# Mutational analysis of a nanobody designed against a DUF2007 domain-containing protein

The target was a DUF2007 domain-containing protein from the FCB group.

Target sequence: MSYREPLVTVITATNPGLLAVIKSVLDDAEIPCITRGEGFQTLYAAGHVDVLVFESDAEQARALLKDL

Starting nanobody, numbered sequentially along the chain: QVQLVESGGGSVQAGGSLRLSCAASGTTSSIKTYGWFRQAPGKEREGVAALSIKYDLIYYADSVKGRFTVSLDNAKNTVYLQMNSLKPEDTALYYCAADNFSTISDFSPSEYAYWGQGTQVTVSA

Predicted structure:
Amino acid sequence: MSYREPLVTVITATNPGLLAVIKSVLDDAEIPCITRGEGFQTLYAAGHVDVLVFESDAEQARALLKDL
Amino acid sequence: QVQLVESGGGSVQAGGSLRLSCAASGTTSSIKTYGWFRQAPGKEREGVAALSIKYDLIYYADSVKGRFTVSLDNAKNTVYLQMNSLKPEDTALYYCAADNFSTISDFSPSEYAYWGQGTQVTVSA
Repeated sequence: MSYREPLVTVITATNPGLLAVIKSVLDDAEIPCITRGEGFQTLYAAGHVDVLVFESDAEQARALLKDL
Repeated sequence: QVQLVESGGGSVQAGGSLRLSCAASGTTSSIKTYGWFRQAPGKEREGVAALSIKYDLIYYADSVKGRFTVSLDNAKNTVYLQMNSLKPEDTALYYCAADNFSTISDFSPSEYAYWGQGTQVTVSA
């Protein structure tokens, strides 16, 4: 089943440690998320991964992730 | 530890169908997400479909949407990829992947912890 409402970016992860924490925080709160981006395996640029949640979850997700 | 073994690959004429299987073994209770990827000769590995078990979410690449279907037999720890209306462009080595997070990657291979060895699918014109 595909997602049913718009996805919005709530945070951009700049390293794999941060991404793992973000995934854990959202999963503990039972907020589904999708990641997008090239990952962290580029030689010359800081890779980034955008973390998206359904629009209805965005306020809660941002609040949980604020202190990261 | 998780091991993944793909099967069901083969040769088929354009317009035909194949069903791939991915049997998971080991600590399978830790698996939260399955993904299917493929790699054609001379191309980068690309995502085909992903399934998040906890959230019952399935995501398909635009190139396969409407033709391919992912399903999970949780009792057998086996995920399937039903491929219909196959095209020569679908020719590739198909990989099963799995991960311990419920997050669906937009088909980034680096987001998946476990990989099978792949099964070849060849579609003749």

All structures and binding effects described here were predicted by computation, and none was measured experimentally.

## 1. D56Y + T103F

The starting design served as the first template. Its CDR2 residue D56 had no stable target contact, while T103 in CDR3 rested against target K23 and C33. D56Y + T103F was predicted to impair binding, and the template was kept. The mutant could not be placed reliably on the target, so contacts offered no explanation and neither mutation could be singled out.

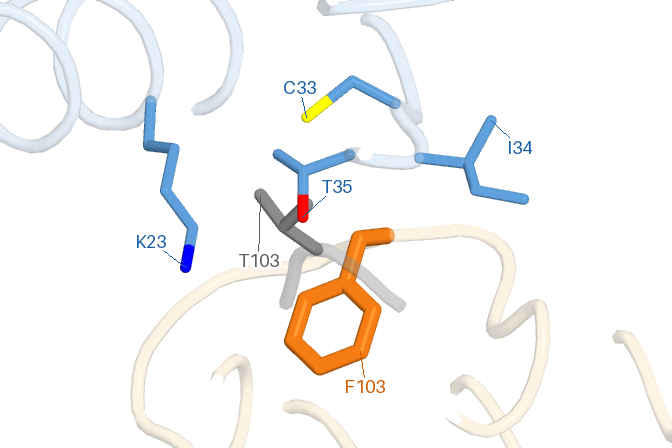
T103F is shown with target K23, C33, I34 and T35, with the old side chain in gray, the new one in orange and target residues in blue. Here and below, any dashes link polar atoms that lie close in one sampled model; the text counts only contacts that most of the models share.

## 2. Y55I + L57F

In CDR2, Y55 hydrogen-bonded to target D27 and lay against E30, I31 and P32, while binder L57 contacted target F54. Y55I + L57F was expected to reduce affinity. No dependable model of the complex emerged. Losing the tyrosine's broad ring may have mattered, but its effect could not be separated from that of L57F.

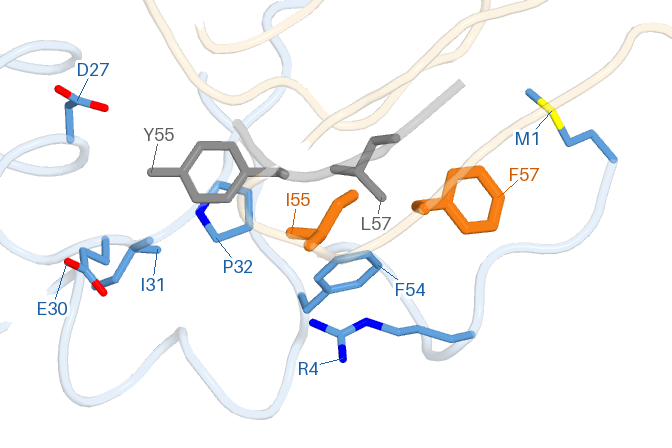
Y55I + L57F is shown with target residues including D27, E30, I31, P32 and F54.

## 3. S102N + D106E

Both mutations fell in CDR3. S102 grazed target D27, and D106 paired its backbone with target T35 while forming a salt bridge to R36. S102N + D106E was predicted to improve binding and became the template.

N102 now hydrogen-bonded to and packed against D27 on the target helix. E106 preserved the aspartate's interactions and also reached target I34. Elsewhere, binder K54 gained a salt bridge to target E30 and binder E111 met target L19, although binder Y59 loosened from target Y3. The longer polar side chains plausibly reached their partners more easily, but their separate contributions were unresolved.

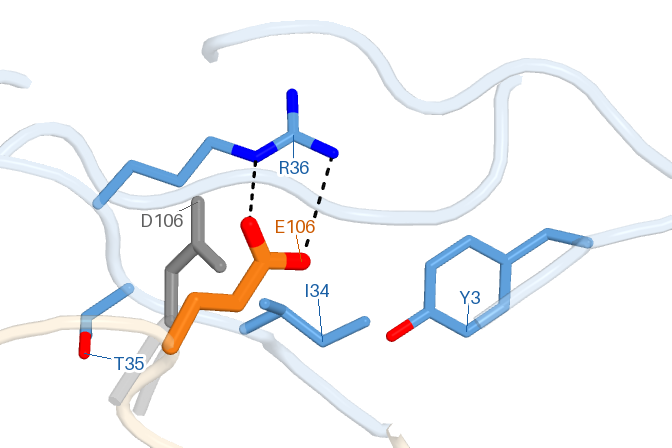
D106E is shown beside target Y3, I34, T35 and R36.

## 4. Y59F + F101E

Y59 in CDR2 only brushed target Y3, whereas F101 in CDR3 covered A20 and K23 of the target helix. Together, Y59F + F101E were expected to reduce affinity. F59 contacted target I34 and E101 formed a salt bridge to target K23, but the packing on the helix disappeared, and binder E111 lost contacts with target L19 and T35. The new charge pair may have been a poor exchange for an aromatic surface.

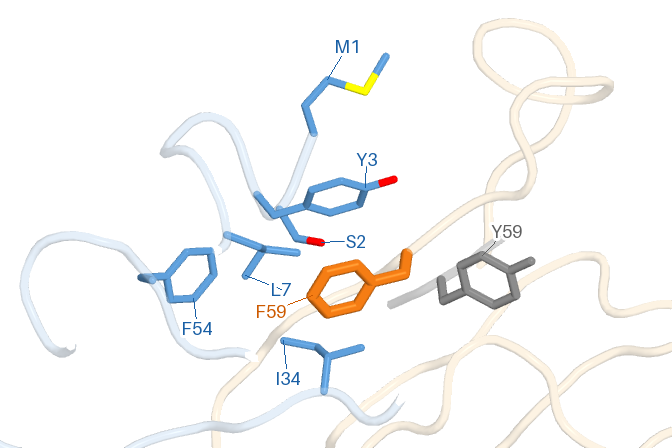
Y59F is shown among target residues including Y3, L7, I34 and F54.

## 5. T103L

In the template, T103 sat against target K23 and the stretch from C33 to T35. The single mutation T103L was predicted to impair binding severely. The bound arrangement was too uncertain to reveal a cause. Leucine lacks threonine's hydroxyl and branches farther from the backbone, so its particular shape may have fitted poorly here.

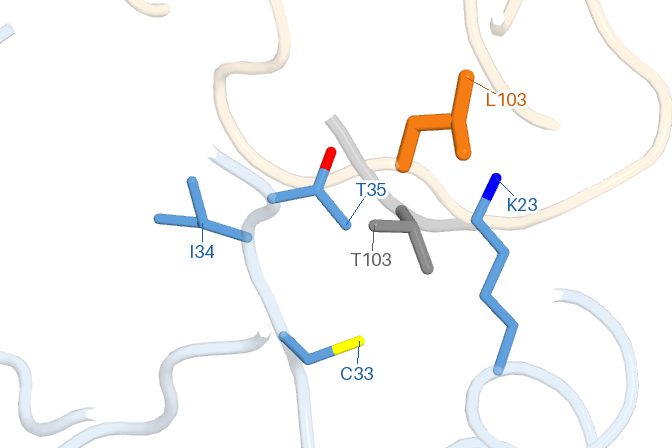
T103L is overlaid on the template's bound position, with target K23, C33, I34 and T35.

## 6. F107G

F107 in CDR3 made no persistent contact with the target. F107G, which removed its side chain, was expected to enhance affinity greatly, and it joined S102N + D106E in the template.

G107 made only glancing contact with target G37. Binder L57 gained packing against target I34, and binder T103 lost its contact with target T35. These small changes did not explain so large an effect. Removing a bulky group, or allowing more backbone freedom, may have helped CDR3 settle along the target strand.

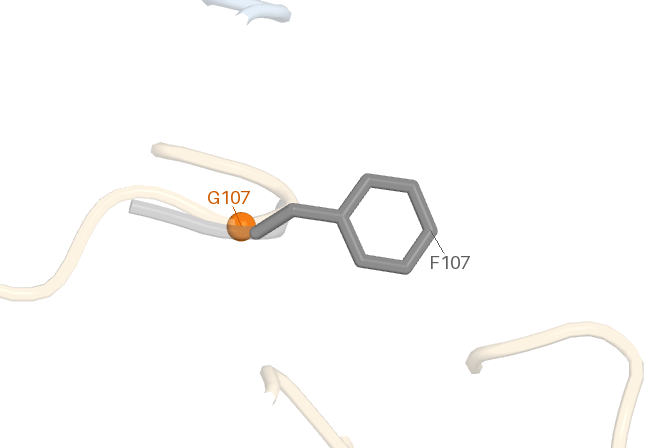
F107G is shown with no target residue near enough to be drawn.

## 7. F101P + I104S

F101 now lay across target A20, K23 and S24. Binder I104 packed against target I34 and formed backbone hydrogen bonds with C33 and T35. F101P + I104S was predicted to impair binding strongly, and no reliable complex was obtained. Both mutations removed hydrophobic surface, and proline also restricts the backbone, so either could have unsettled the loop.

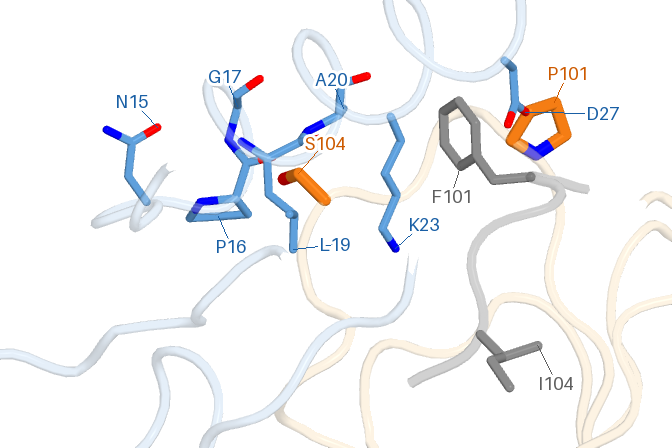
F101P + I104S is overlaid on the template's bound position, with target residues including L19, A20, K23 and D27.

## 8. I58F

I58 in CDR2 had only marginal contact with target Y3. I58F was expected to leave affinity essentially unchanged and was not carried forward. The phenylalanine likewise only skimmed Y3, while binder L57 lost target Y3 and I34 and binder T103 regained target T35. The larger side chain apparently found little additional surface to cover.

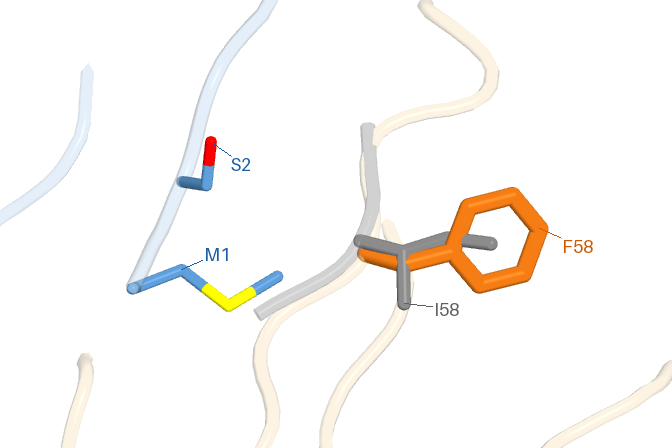
I58F is shown near target M1 and S2.

## 9. Y55R + S108I

Y55 rested on target E30, I31 and P32, and S108 in CDR3 lightly touched the target loop from G37 to G39. Y55R + S108I was expected to reduce affinity sharply. Although I108 packed against target R36, G37, G39 and V49, R55 had no lasting partner. Binder F101, N102 and T103 also lost packing against target A20, D27 and I34, respectively. The added contacts seemingly could not offset these losses.

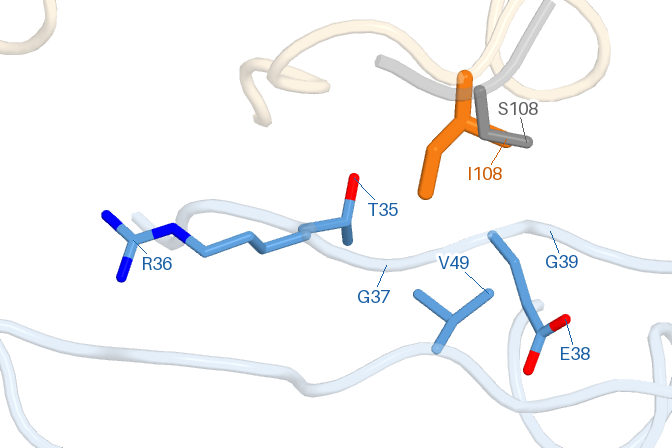
S108I is shown with target T35 to G39 and V49.

## 10. E106K

Besides its backbone pairing with target T35, E106 hydrogen-bonded to target Y3, packed against I34 and R36, and formed a salt bridge with R36. The charge reversal E106K was predicted to impair binding. K106 retained the backbone bond and the I34 contact but lost Y3 and R36. This single mutation suggested that the acidic group mattered, as would be expected beside a positively charged arginine.

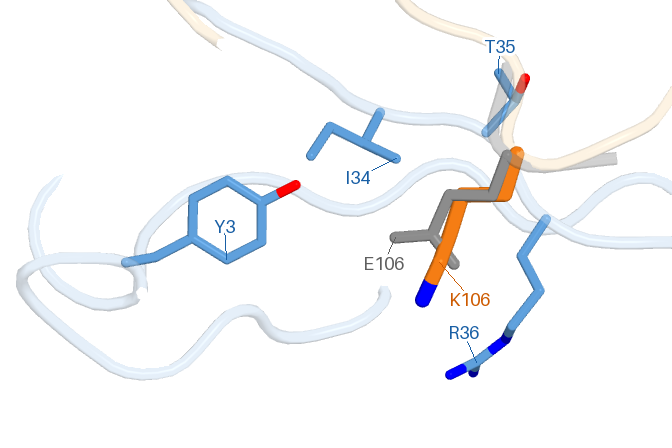
E106K is shown with target Y3, I34, T35 and R36.

## 11. L57F + Y59P

L57 occupied a hydrophobic patch formed by target Y3, I34 and F54, while binder Y59 scarcely reached target Y3. The mutant L57F + Y59P was expected to have reduced affinity. F57 exchanged target I34 for P32, and P59 contacted target M1. The ring may have fitted less well, or proline may have disturbed the binder's backbone, and the pair did not distinguish these possibilities.

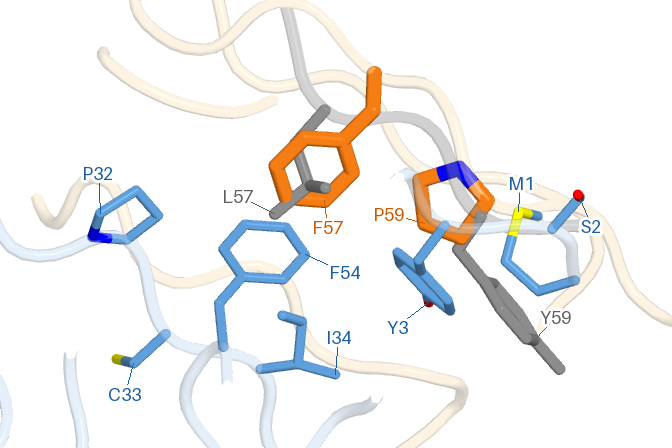
L57F + Y59P is shown with target residues including M1, Y3, P32, I34 and F54.

## 12. T103F

T103, which contacted target K23, C33 and I34, was again changed to phenylalanine, this time alone. T103F was predicted to have little effect on binding, and the template kept threonine.

F103 retained target K23 and C33. Binder K54 and Y55 gained polar contacts with target D27, while binder L57 and F101 lost some packing, so gains and losses may have balanced. Size alone therefore seemed unlikely to explain the T103L result, although that mutant had a different template.

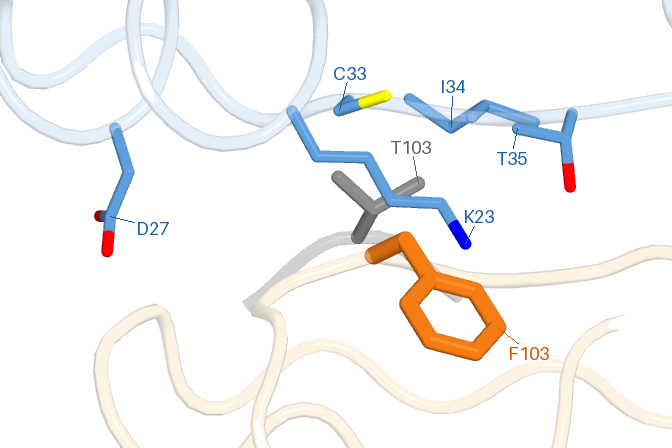
T103F is shown beside target K23, D27, C33, I34 and T35.

## 13. Y55N + E111Q

Y55 covered target E30 to P32. E111 in CDR3 formed a salt bridge with target K23, hydrogen-bonded to T35 and touched L19. Y55N + E111Q was predicted to impair binding substantially.

N55 made no sustained contact, and Q111 kept only target L19. Binder K32 and D99 formed salt bridges to target D27 and K23, respectively, but the bridge from binder K54 to target E30 disappeared. Loss of the ring, the negative charge or both probably outweighed the new pairings.

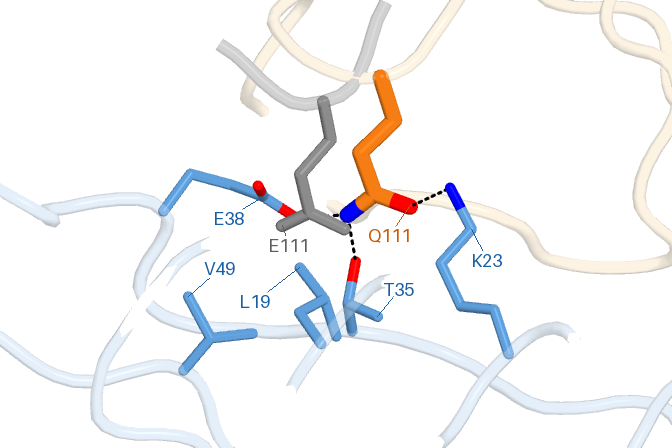
E111Q is shown with target L19, K23, T35, E38 and V49.

## 14. N102S + E106V

N102 packed against target D27 and bonded to it through the backbone, while E106 engaged target Y3 and I34 to R36. N102S + E106V was expected to reduce affinity greatly. S102 kept the backbone bond without the packing, and V106 lost all stable contacts, including the pairing with target T35. That extensive loss pointed toward the short, nonpolar valine, although N102S may also have contributed.

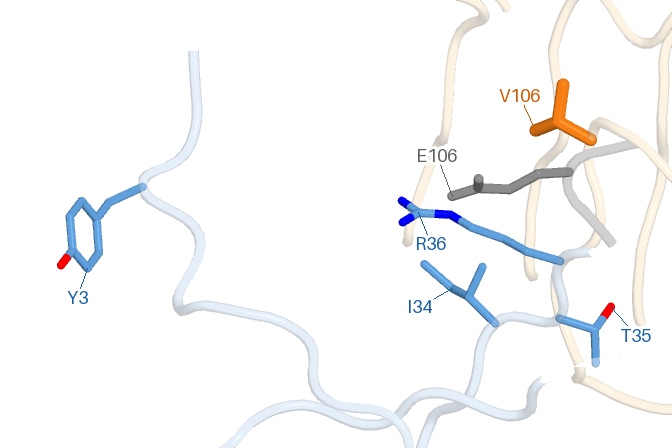
E106V is shown near target Y3, I34, T35 and R36.

## 15. S105K

S105 lay between the two strand-pairing residues of CDR3 and hydrogen-bonded to target T35. Binding was predicted to be severely impaired by S105K. The hydrogen bond vanished, and the lysine came close to target K23. Binder L57 and F101 lost packing, though binder K54 and Y55 gained bonds to target D27. Repulsion between the lysines, added to the loss of a small hydrogen-bonding group, was a likely cause.

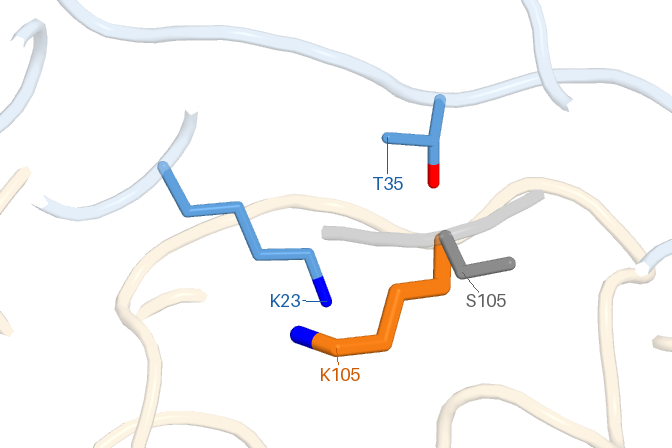
S105K is shown with target K23 and T35.

## 16. Y55E + G107T

Y55 lay against target E30, I31 and P32, and G107 just reached target G37. Y55E + G107T was expected to reduce affinity. T107 gained a hydrogen bond to the G37 backbone, but E55 held no steady contact and binder K54 lost its salt bridge to target E30. Like arginine and asparagine, glutamate did not reproduce the tyrosine's packing, although replacing the flexible glycine could also have been costly.

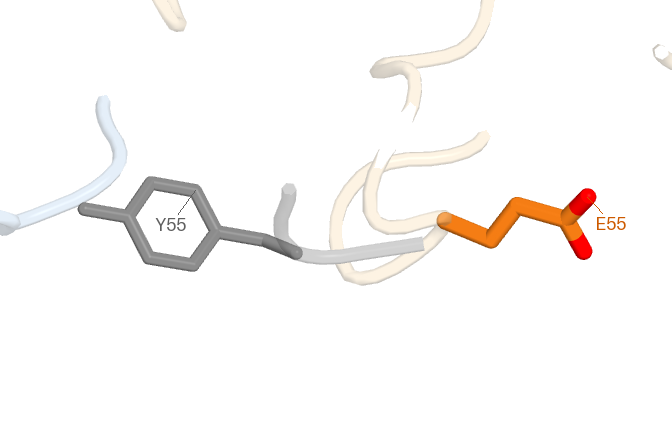
Y55E is shown with the template overlaid on the mutant's bound position and no target residue close enough to be drawn.

## 17. F101P + E106L

F101 contacted A20, K23 and S24 on the target helix, and E106 engaged target Y3 and the I34 to R36 strand. F101P + E106L was predicted to impair binding markedly. P101 only grazed target K23, and L106 retained nothing beyond its backbone bond to target T35. Backbone pairing was apparently insufficient once side-chain contacts at both positions had been stripped away.

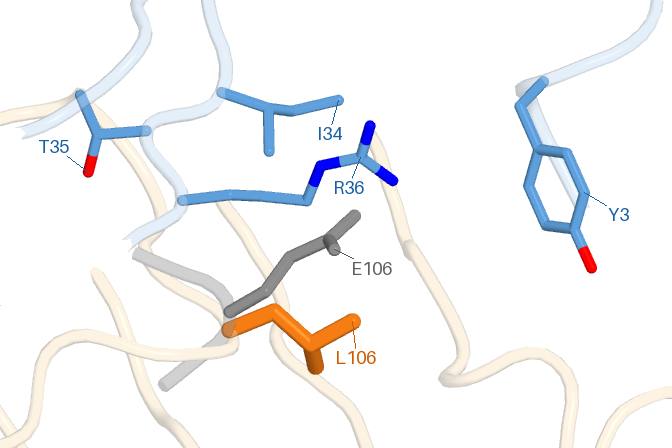
E106L is shown beside target Y3, I34, T35 and R36.

## 18. F101R + S108P

F101 rested on target A20, K23 and S24, while S108 skirted target G37 to G39. With F101R + S108P, affinity was expected to be greatly reduced. R101 kept target A20 and K23 but not S24, P108 packed against the target loop, and binder E111 lost target L19. These contacts did not readily account for the size of the effect. A positive charge near target K23 or a stiffened CDR3 may have been responsible.

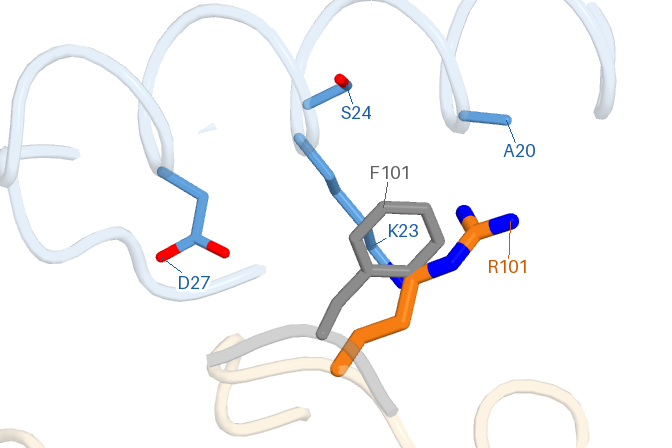
F101R is shown with target A20, K23, S24 and D27.

## The resulting design and the preferences of the target

The best design carried S102N + D106E + F107G. It had a confidently modelled interface and was predicted to bind far better than the starting nanobody.

Final sequence: QVQLVESGGGSVQAGGSLRLSCAASGTTSSIKTYGWFRQAPGKEREGVAALSIKYDLIYYADSVKGRFTVSLDNAKNTVYLQMNSLKPEDTALYYCAADNFNTISEGSPSEYAYWGQGTQVTVSA

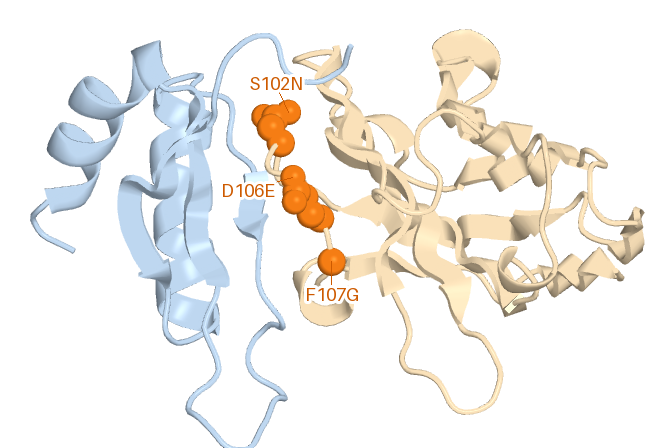
The final complex is shown with the target in pale blue, the binder in pale orange and the side chains that differ from the start as orange spheres.

The predictions favored a CDR3 that paired with the backbone of target C33 and T35 through binder positions 104 and 106. Around this pairing they favored a small hydrogen-bonding residue at 105, glutamate at 106 facing target R36, and glycine at 107, each supported by a single mutation. Evidence from paired mutations also suggested an aromatic ring at 101 and asparagine at 102 against the target helix, isoleucine at 104, and an acid at 111 facing target K23. In CDR2, the preferred designs kept tyrosine at 55 over target E30 to P32 and leucine at 57 against target Y3, I34 and F54.

The predictions disfavored positive charges near target K23 or R36, and every mutant that introduced proline or removed the ring at binder position 55 or 101, although these proline and ring changes were never tested alone. Position 103 tolerated phenylalanine in one template but not leucine in another, leaving threonine the safer choice. New contacts at binder positions 59 and 108 brought no predicted net benefit when established interactions were lost alongside them.